The target is UDP-glucose 4-epimerase, which interconverts UDP-galactose and UDP-glucose. Its site combines strands and glycine-rich loops, presenting both hydrophobic and charged side chains.

Target sequence: MSLAVPARILATPEAEAWIERLRAKHGDLMFHQSGGCCDGSAPMCFCAGEFRVGGQDVLLGTLTGDTQVWIGAAQFEYWRHTQVTIDVVPGRGSGMSLEAPEGVRFIIRSRVFSDAEAEALAAAGEPRRGDAPPGNESR

Starting binder, a 67-residue helical minibinder: QKYLSPAQLREAFERLYREARDPGIRRVARRALDALDEAEREGYVPDPQMIHDMNQGYYLLADKAQQ

Modelled complex:
Amino acid sequence: MSLAVPARILATPEAEAWIERLRAKHGDLMFHQSGGCCDGSAPMCFCAGEFRVGGQDVLLGTLTGDTQVWIGAAQFEYWRHTQVTIDVVPGRGSGMSLEAPEGVRFIIRSRVFSDAEAEALAAAGEPRRGDAPPGNESR
Amino acid sequence: QKYLSPAQLREAFERLYREARDPGIRRVARRALDALDEAEREGYVPDPQMIHDMNQGYYLLADKAQQ
């Protein structure tokens, strides 16, 4: 009996709506989670390809519109046991993120995976790195 | 890793904007500078969350600029 592999990255319905609005305005998007996950760092929203990813970056997963969410590999080792949910609240963020002129800011919320979830993730293998060869198992 | 004040962040992002070769890094640095300009113009004291996010974003950009 196989259990479903949980997603490492989710978004609330409000965040998904904002992602689609931003995609309509800017084209395809990406996120990069800077700094420590869940400790007051915010995910940063960029145009896809605007921010380079490489061997020091781990793909957490994809959101609506094939929006990739990346994190630094060192940070991932510290936070690999955590499911991250992108939410959105009113406010002024850093200004570096594409949502800031809209008067909102993306934030993260987190929870620790259960033991069963962690086992399913381990069985699914390691997340993709930004320097991995393109093209076969984008999910 | 030094925690930068708003004035230090402005100087740091100005340097990134001036010196980075990557157009994406330059655009993101410009956006940070515009946000600081807006805060000053509106008389808005940068709240602790904005300054924290800018510090995290600065070090991310600076690291990428060196790659």

Every structure and outcome here comes from computation, not measurement. Each design is made from the running best and compared with it, and only improvements are carried forward.

Does L60V improve the binder's predicted affinity? No, predicted affinity is steady. Leu60, in binder helix 3, rests against target His32, Ser34 and Phe51. The shorter valine keeps the latter two, suggesting that the His32 contact is dispensable here.

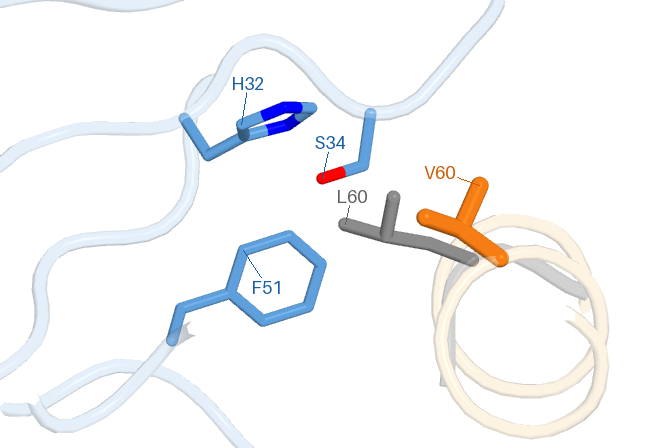
L60V beside target His32, Ser34 and Phe51, with the old side chain gray, the new one orange and target residues blue. Throughout, dashed lines are the polar contacts of just the one model drawn; the text counts only contacts that most of the models share.

Is A32L a mutation I'd regret ordering? No, it is predicted to improve binding and joins the running best. Both side chains at this helix 2 position meet target Met96, but leucine may fill the space more fully. Binder Leu60 also gains contact with target Phe46.

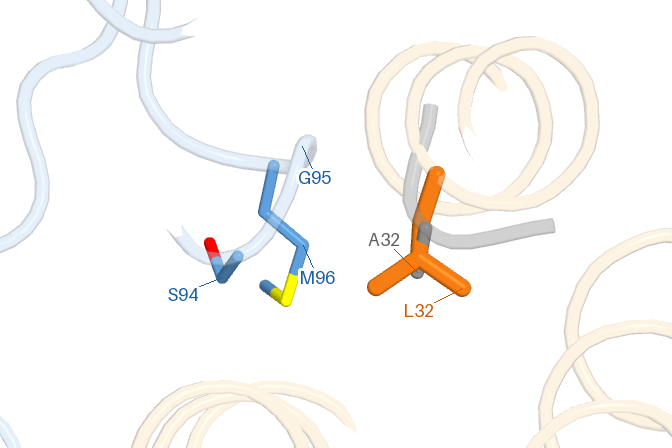
A32L near target Ser94, Gly95 and Met96.

Might L32A/V45T be expected to bind more poorly? No, similar binding is expected. The restored alanine still meets target Met96, while binder loop position 45 makes no lasting contact either way. Binder Leu60 loses target Phe46, but a new hydrogen bond from binder Tyr44 to target Arg92 may compensate. The running best keeps Leu32.

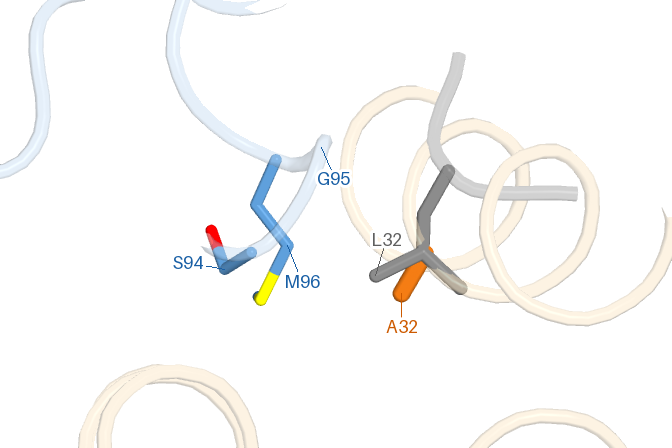
L32A near target Ser94, Gly95 and Met96.

If L61K were made, would it lose grip on the target? Yes, its predicted grip loosens sharply. Leu61, in binder helix 3, lies against target Phe51 and Met96. Lysine trades Met96 for target Phe46, which binder Leu60 loses. Placing a charge among these hydrophobic side chains is probably costly.

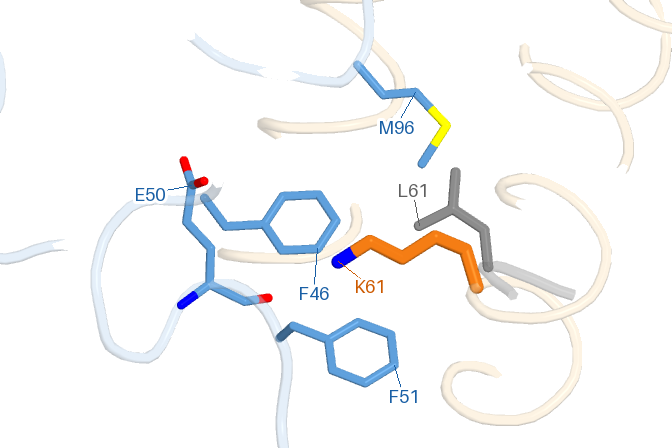
L61K among target Phe46, Glu50, Phe51 and Met96.

Does Q67D raise the predicted affinity? No, it stays about level. The binder's last residue only grazes target Arg52, and aspartate forms no stable contact despite its complementary charge, perhaps because the chain end is mobile.

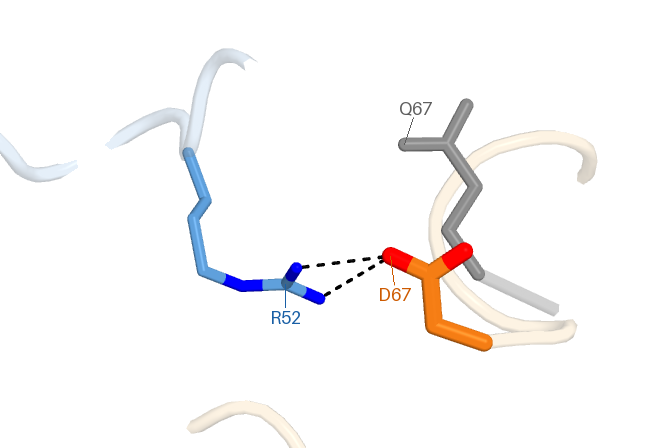
Q67D with target Arg52.

Would I regret ordering Y44N/D53A? Probably, as predicted binding gets far worse. Binder loop residue Tyr44 leans on target Arg92, which asparagine scarcely reaches. In helix 3, alanine removes Asp53's salt bridge to target Arg105 and most of its contact with target Ser94. Binder Gln49 and Met54 also lose their respective contacts with those two residues. Either mutation, or both, could be responsible.

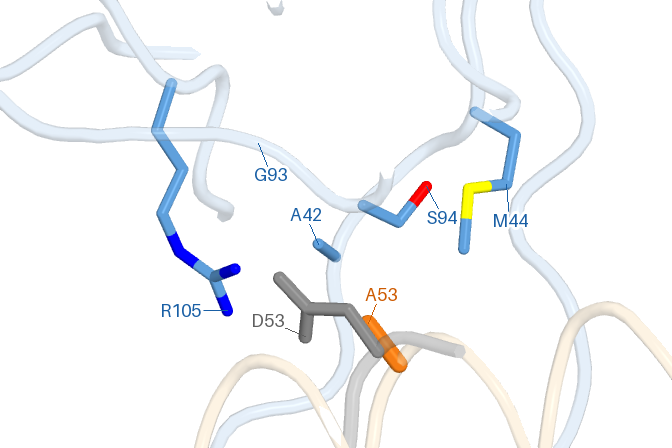
D53A near target Met44, Ser94 and Arg105.

Should we expect poorer binding from L32Y? Yes, far poorer binding is expected. Binder Leu32 sits against target Met96, but the tyrosine design cannot be placed reliably, so its contacts are unknown. Since alanine and leucine both fit, the ring may simply be too large.

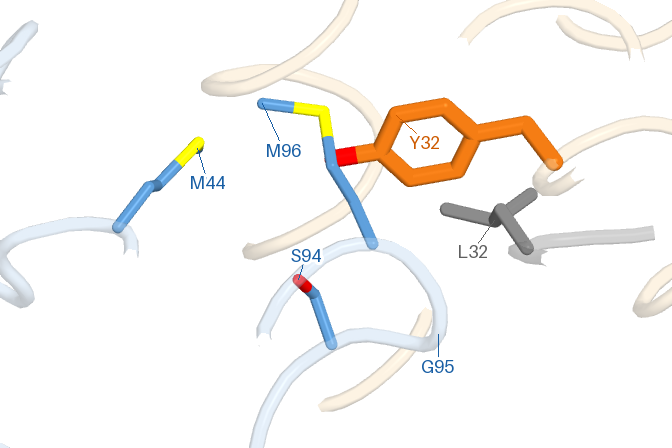
L32Y with target Met44, Ser94, Gly95 and Met96.

Would K64M loosen the binder's grip? Yes, the modelled grip loosens. Lys64, in binder helix 3, forms a salt bridge with target Asp57 and a hydrogen bond to the backbone of target Arg52. Methionine instead lies against target Phe51 and Arg52, apparently a poor exchange for those polar bonds.

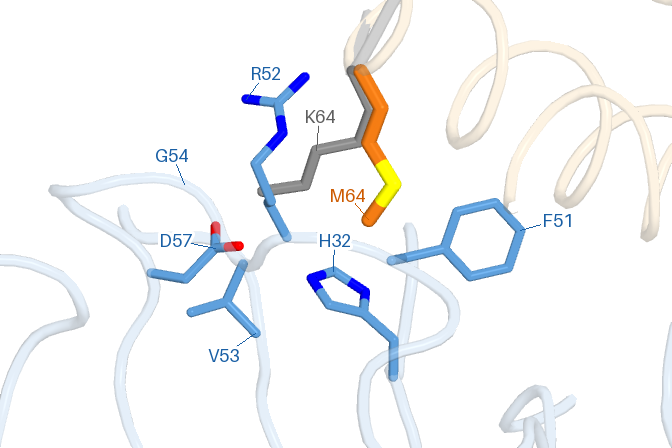
K64M beside target Phe51, Arg52 and Asp57.

Can F13L/V28I improve affinity for the target? Yes, predicted affinity improves, and both mutations are kept. In helix 1, Leu13 gives up phenylalanine's contact with target Met96. In helix 2, Ile28 retains valine's contacts with target Phe46, Glu50 and Met96 and adds Phe51. Binder Lys64 also settles against target Arg52, despite their like charges. Fuller hydrophobic packing by isoleucine is a plausible cause, though neither mutation is tested alone.

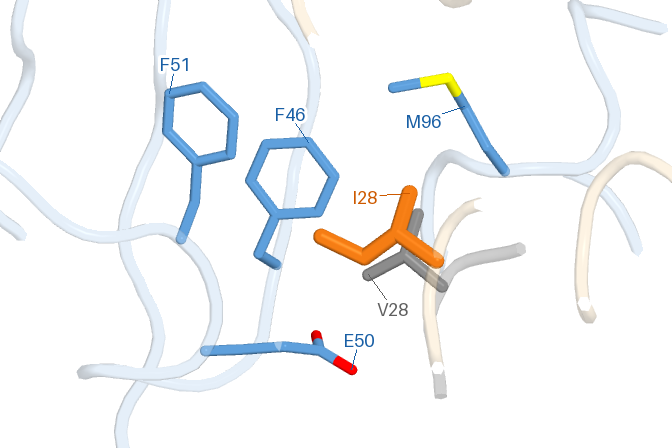
V28I among target Phe46, Glu50, Phe51 and Met96.

Is D22N/Q49M an order I'd regret? Probably, since computed binding is much worse. Beforehand, binder loop residue Asp22 pairs with target Arg52, and Gln49 in helix 3 touches target Arg105. The new design yields no trustworthy arrangement on the target. Removing the aspartate's charge may matter, but the contacts cannot settle the cause.

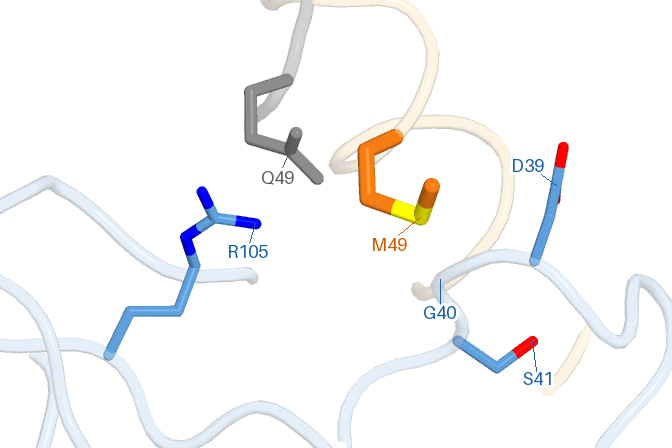
Q49M with target Asp39, Gly40, Ser41 and Arg105.

Might Q49D be expected to weaken binding? No, predicted binding is similar. Like glutamine, aspartate touches target Arg105 without forming a salt bridge, so the added charge seems to bring little.

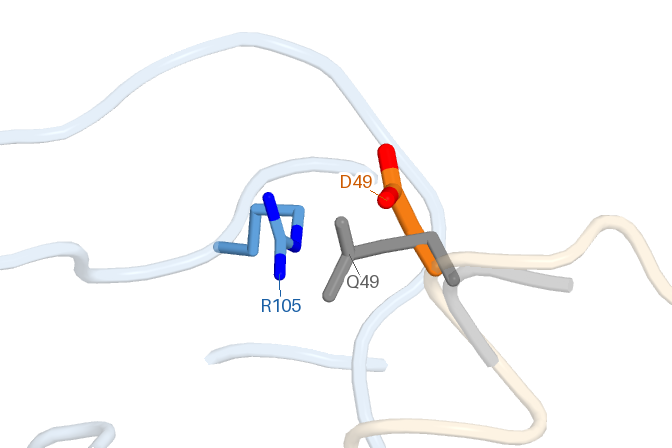
Q49D beside target Arg105.

If A39M were made, would its grip slacken? No, its predicted grip tightens, making it the running best. Ala39, in binder helix 2, has no regular target partner, whereas methionine reaches target Arg92, and its length may be what helps. Binder Arg27, Leu32 and Met50 gain packing against target Glu50, Gly95 and Gly93, respectively. Meanwhile binder Arg31 loses its hydrogen bond to the target Met96 backbone, and binder Asp53 leaves target Ser94.

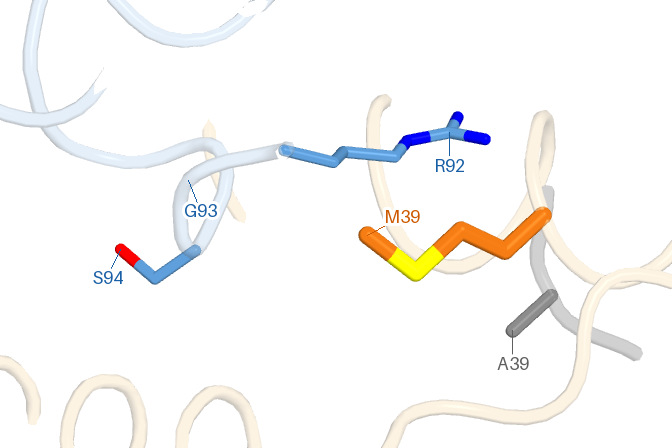
A39M near target Arg92, Gly93 and Ser94.

Does M50R/D53N improve affinity? No, predicted affinity drops steeply. Met50, in binder helix 3, lies along target Arg92 and Gly93, and arginine there loses Gly93 and brings a positive charge close to Arg92. Binder Asn53 touches target Ser94 but lacks the salt bridge to target Arg105. Among other shifts, binder Tyr44 loses Arg92. Both mutations make the binder more positive opposite target arginines, a likely liability, though their effects cannot be separated.

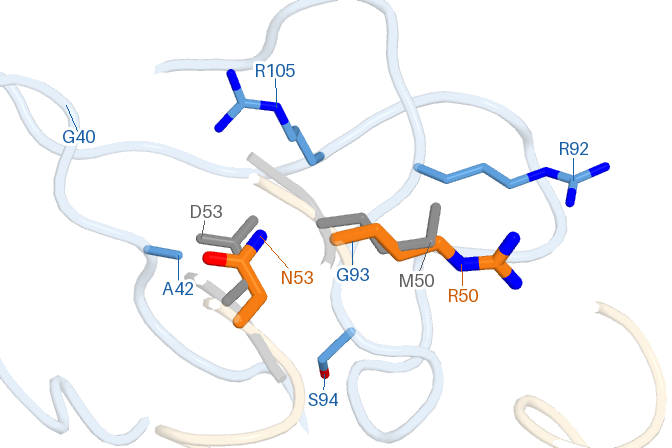
M50R/D53N near target Arg92, Gly93, Ser94 and Arg105.

Would I be sorry to have ordered Q49E/K64Y? Probably, because predicted binding gets worse. Binder Glu49 turns a faint contact with target Arg105 into a salt bridge. Binder Tyr64 touches target Phe51, Gln56 and Asp57, but exchanges lysine's salt bridge with Asp57 for a hydrogen bond and loses the hydrogen bonds to target Arg52. Given K64M, losing lysine plausibly outweighs any gain from glutamate.

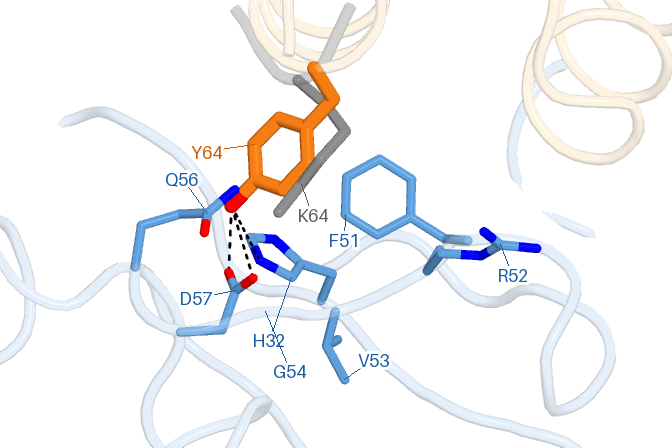
K64Y beside target Phe51, Arg52, Gln56 and Asp57.

Is Q56I/K64Q expected to bind more poorly? Yes, poorer binding is expected. In binder helix 3, isoleucine cannot make Gln56's hydrogen bond to the target Ala42 backbone and only brushes target Ser34. Binder Gln64 still bonds to the target Arg52 backbone but has no salt bridge to target Asp57. Binder Leu61 also loses target Phe51 and Met96. Both mutations may contribute.

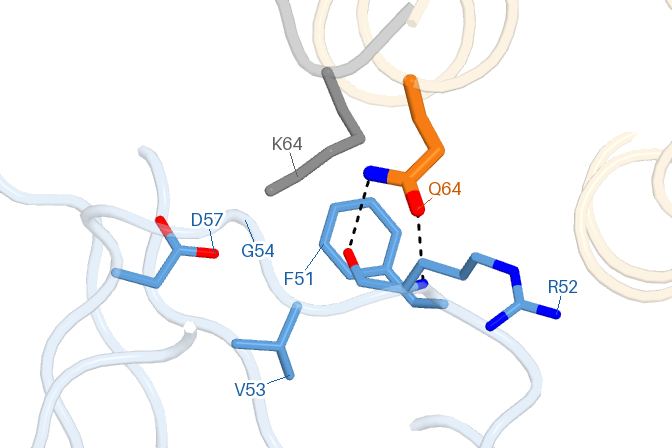
K64Q beside target Phe51, Arg52 and Asp57.

Would an L32A/M39L design lose grip on the target? No, its predicted grip tightens, and it becomes the running best. Binder Ala32 keeps target Met96 but loses Gly95, and binder Leu39 only skims target Arg92. Binder Tyr44 and Met50 lose target Arg92 and Gly93, respectively. In return, binder Leu13 reaches target Met96, binder Arg31 regains its hydrogen bond to that residue's backbone, and binder Asp53 returns to target Ser94. The helices may seat better, but the contacts do not clearly explain the gain.

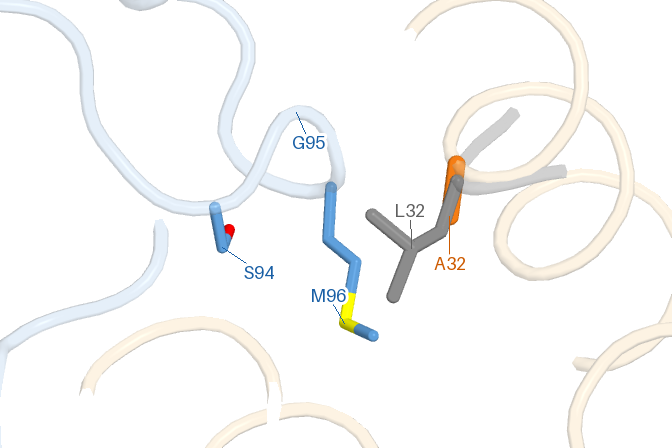
L32A near target Ser94, Gly95 and Met96.

This design is the best overall, with a confidently modelled interface and far better predicted binding than the start. Position 32 is alanine again, so the net mutations are F13L/V28I/A39L.

Final sequence: QKYLSPAQLREALERLYREARDPGIRRIARRALDALDELEREGYVPDPQMIHDMNQGYYLLADKAQQ

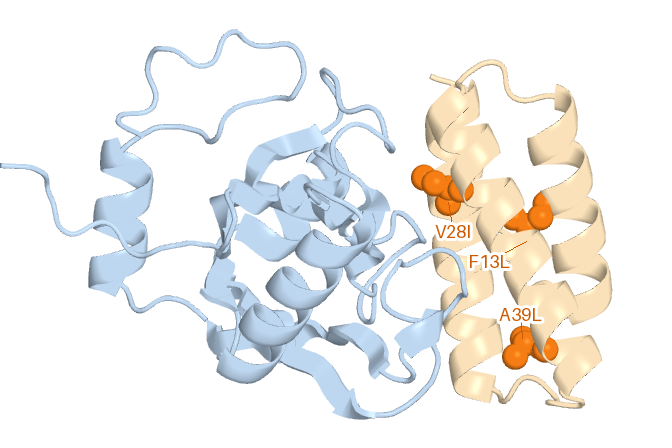
The final complex, with the target pale blue, the binder pale orange and side chains that differ from the start as orange spheres.

The predictions favor a hydrophobic center, with binder Ile28, Leu60 and Leu61 together covering target Phe46, Phe51 and Met96. Binder position 60 tolerates valine, and position 32 accepts alanine or leucine. At position 39, facing target Arg92, methionine improves on alanine, and leucine serves alongside Ala32.

Around that center, they favor complementary polar groups: binder Lys64 for target Asp57 and the Arg52 backbone, and probably binder Asp53 for target Arg105. Binder Asp22, Tyr44, Met50 and Gln56 seem worth keeping, although each is changed only in a pair. Binder Arg27 and Arg31 bridge to target Glu50, and binder Glu42 to target Arg92, but their importance is untested. The predictions argue against lysine at binder position 61, a bulky ring at 32, a neutral side chain at 64, and added positive charge opposite target Arg92 and Arg105.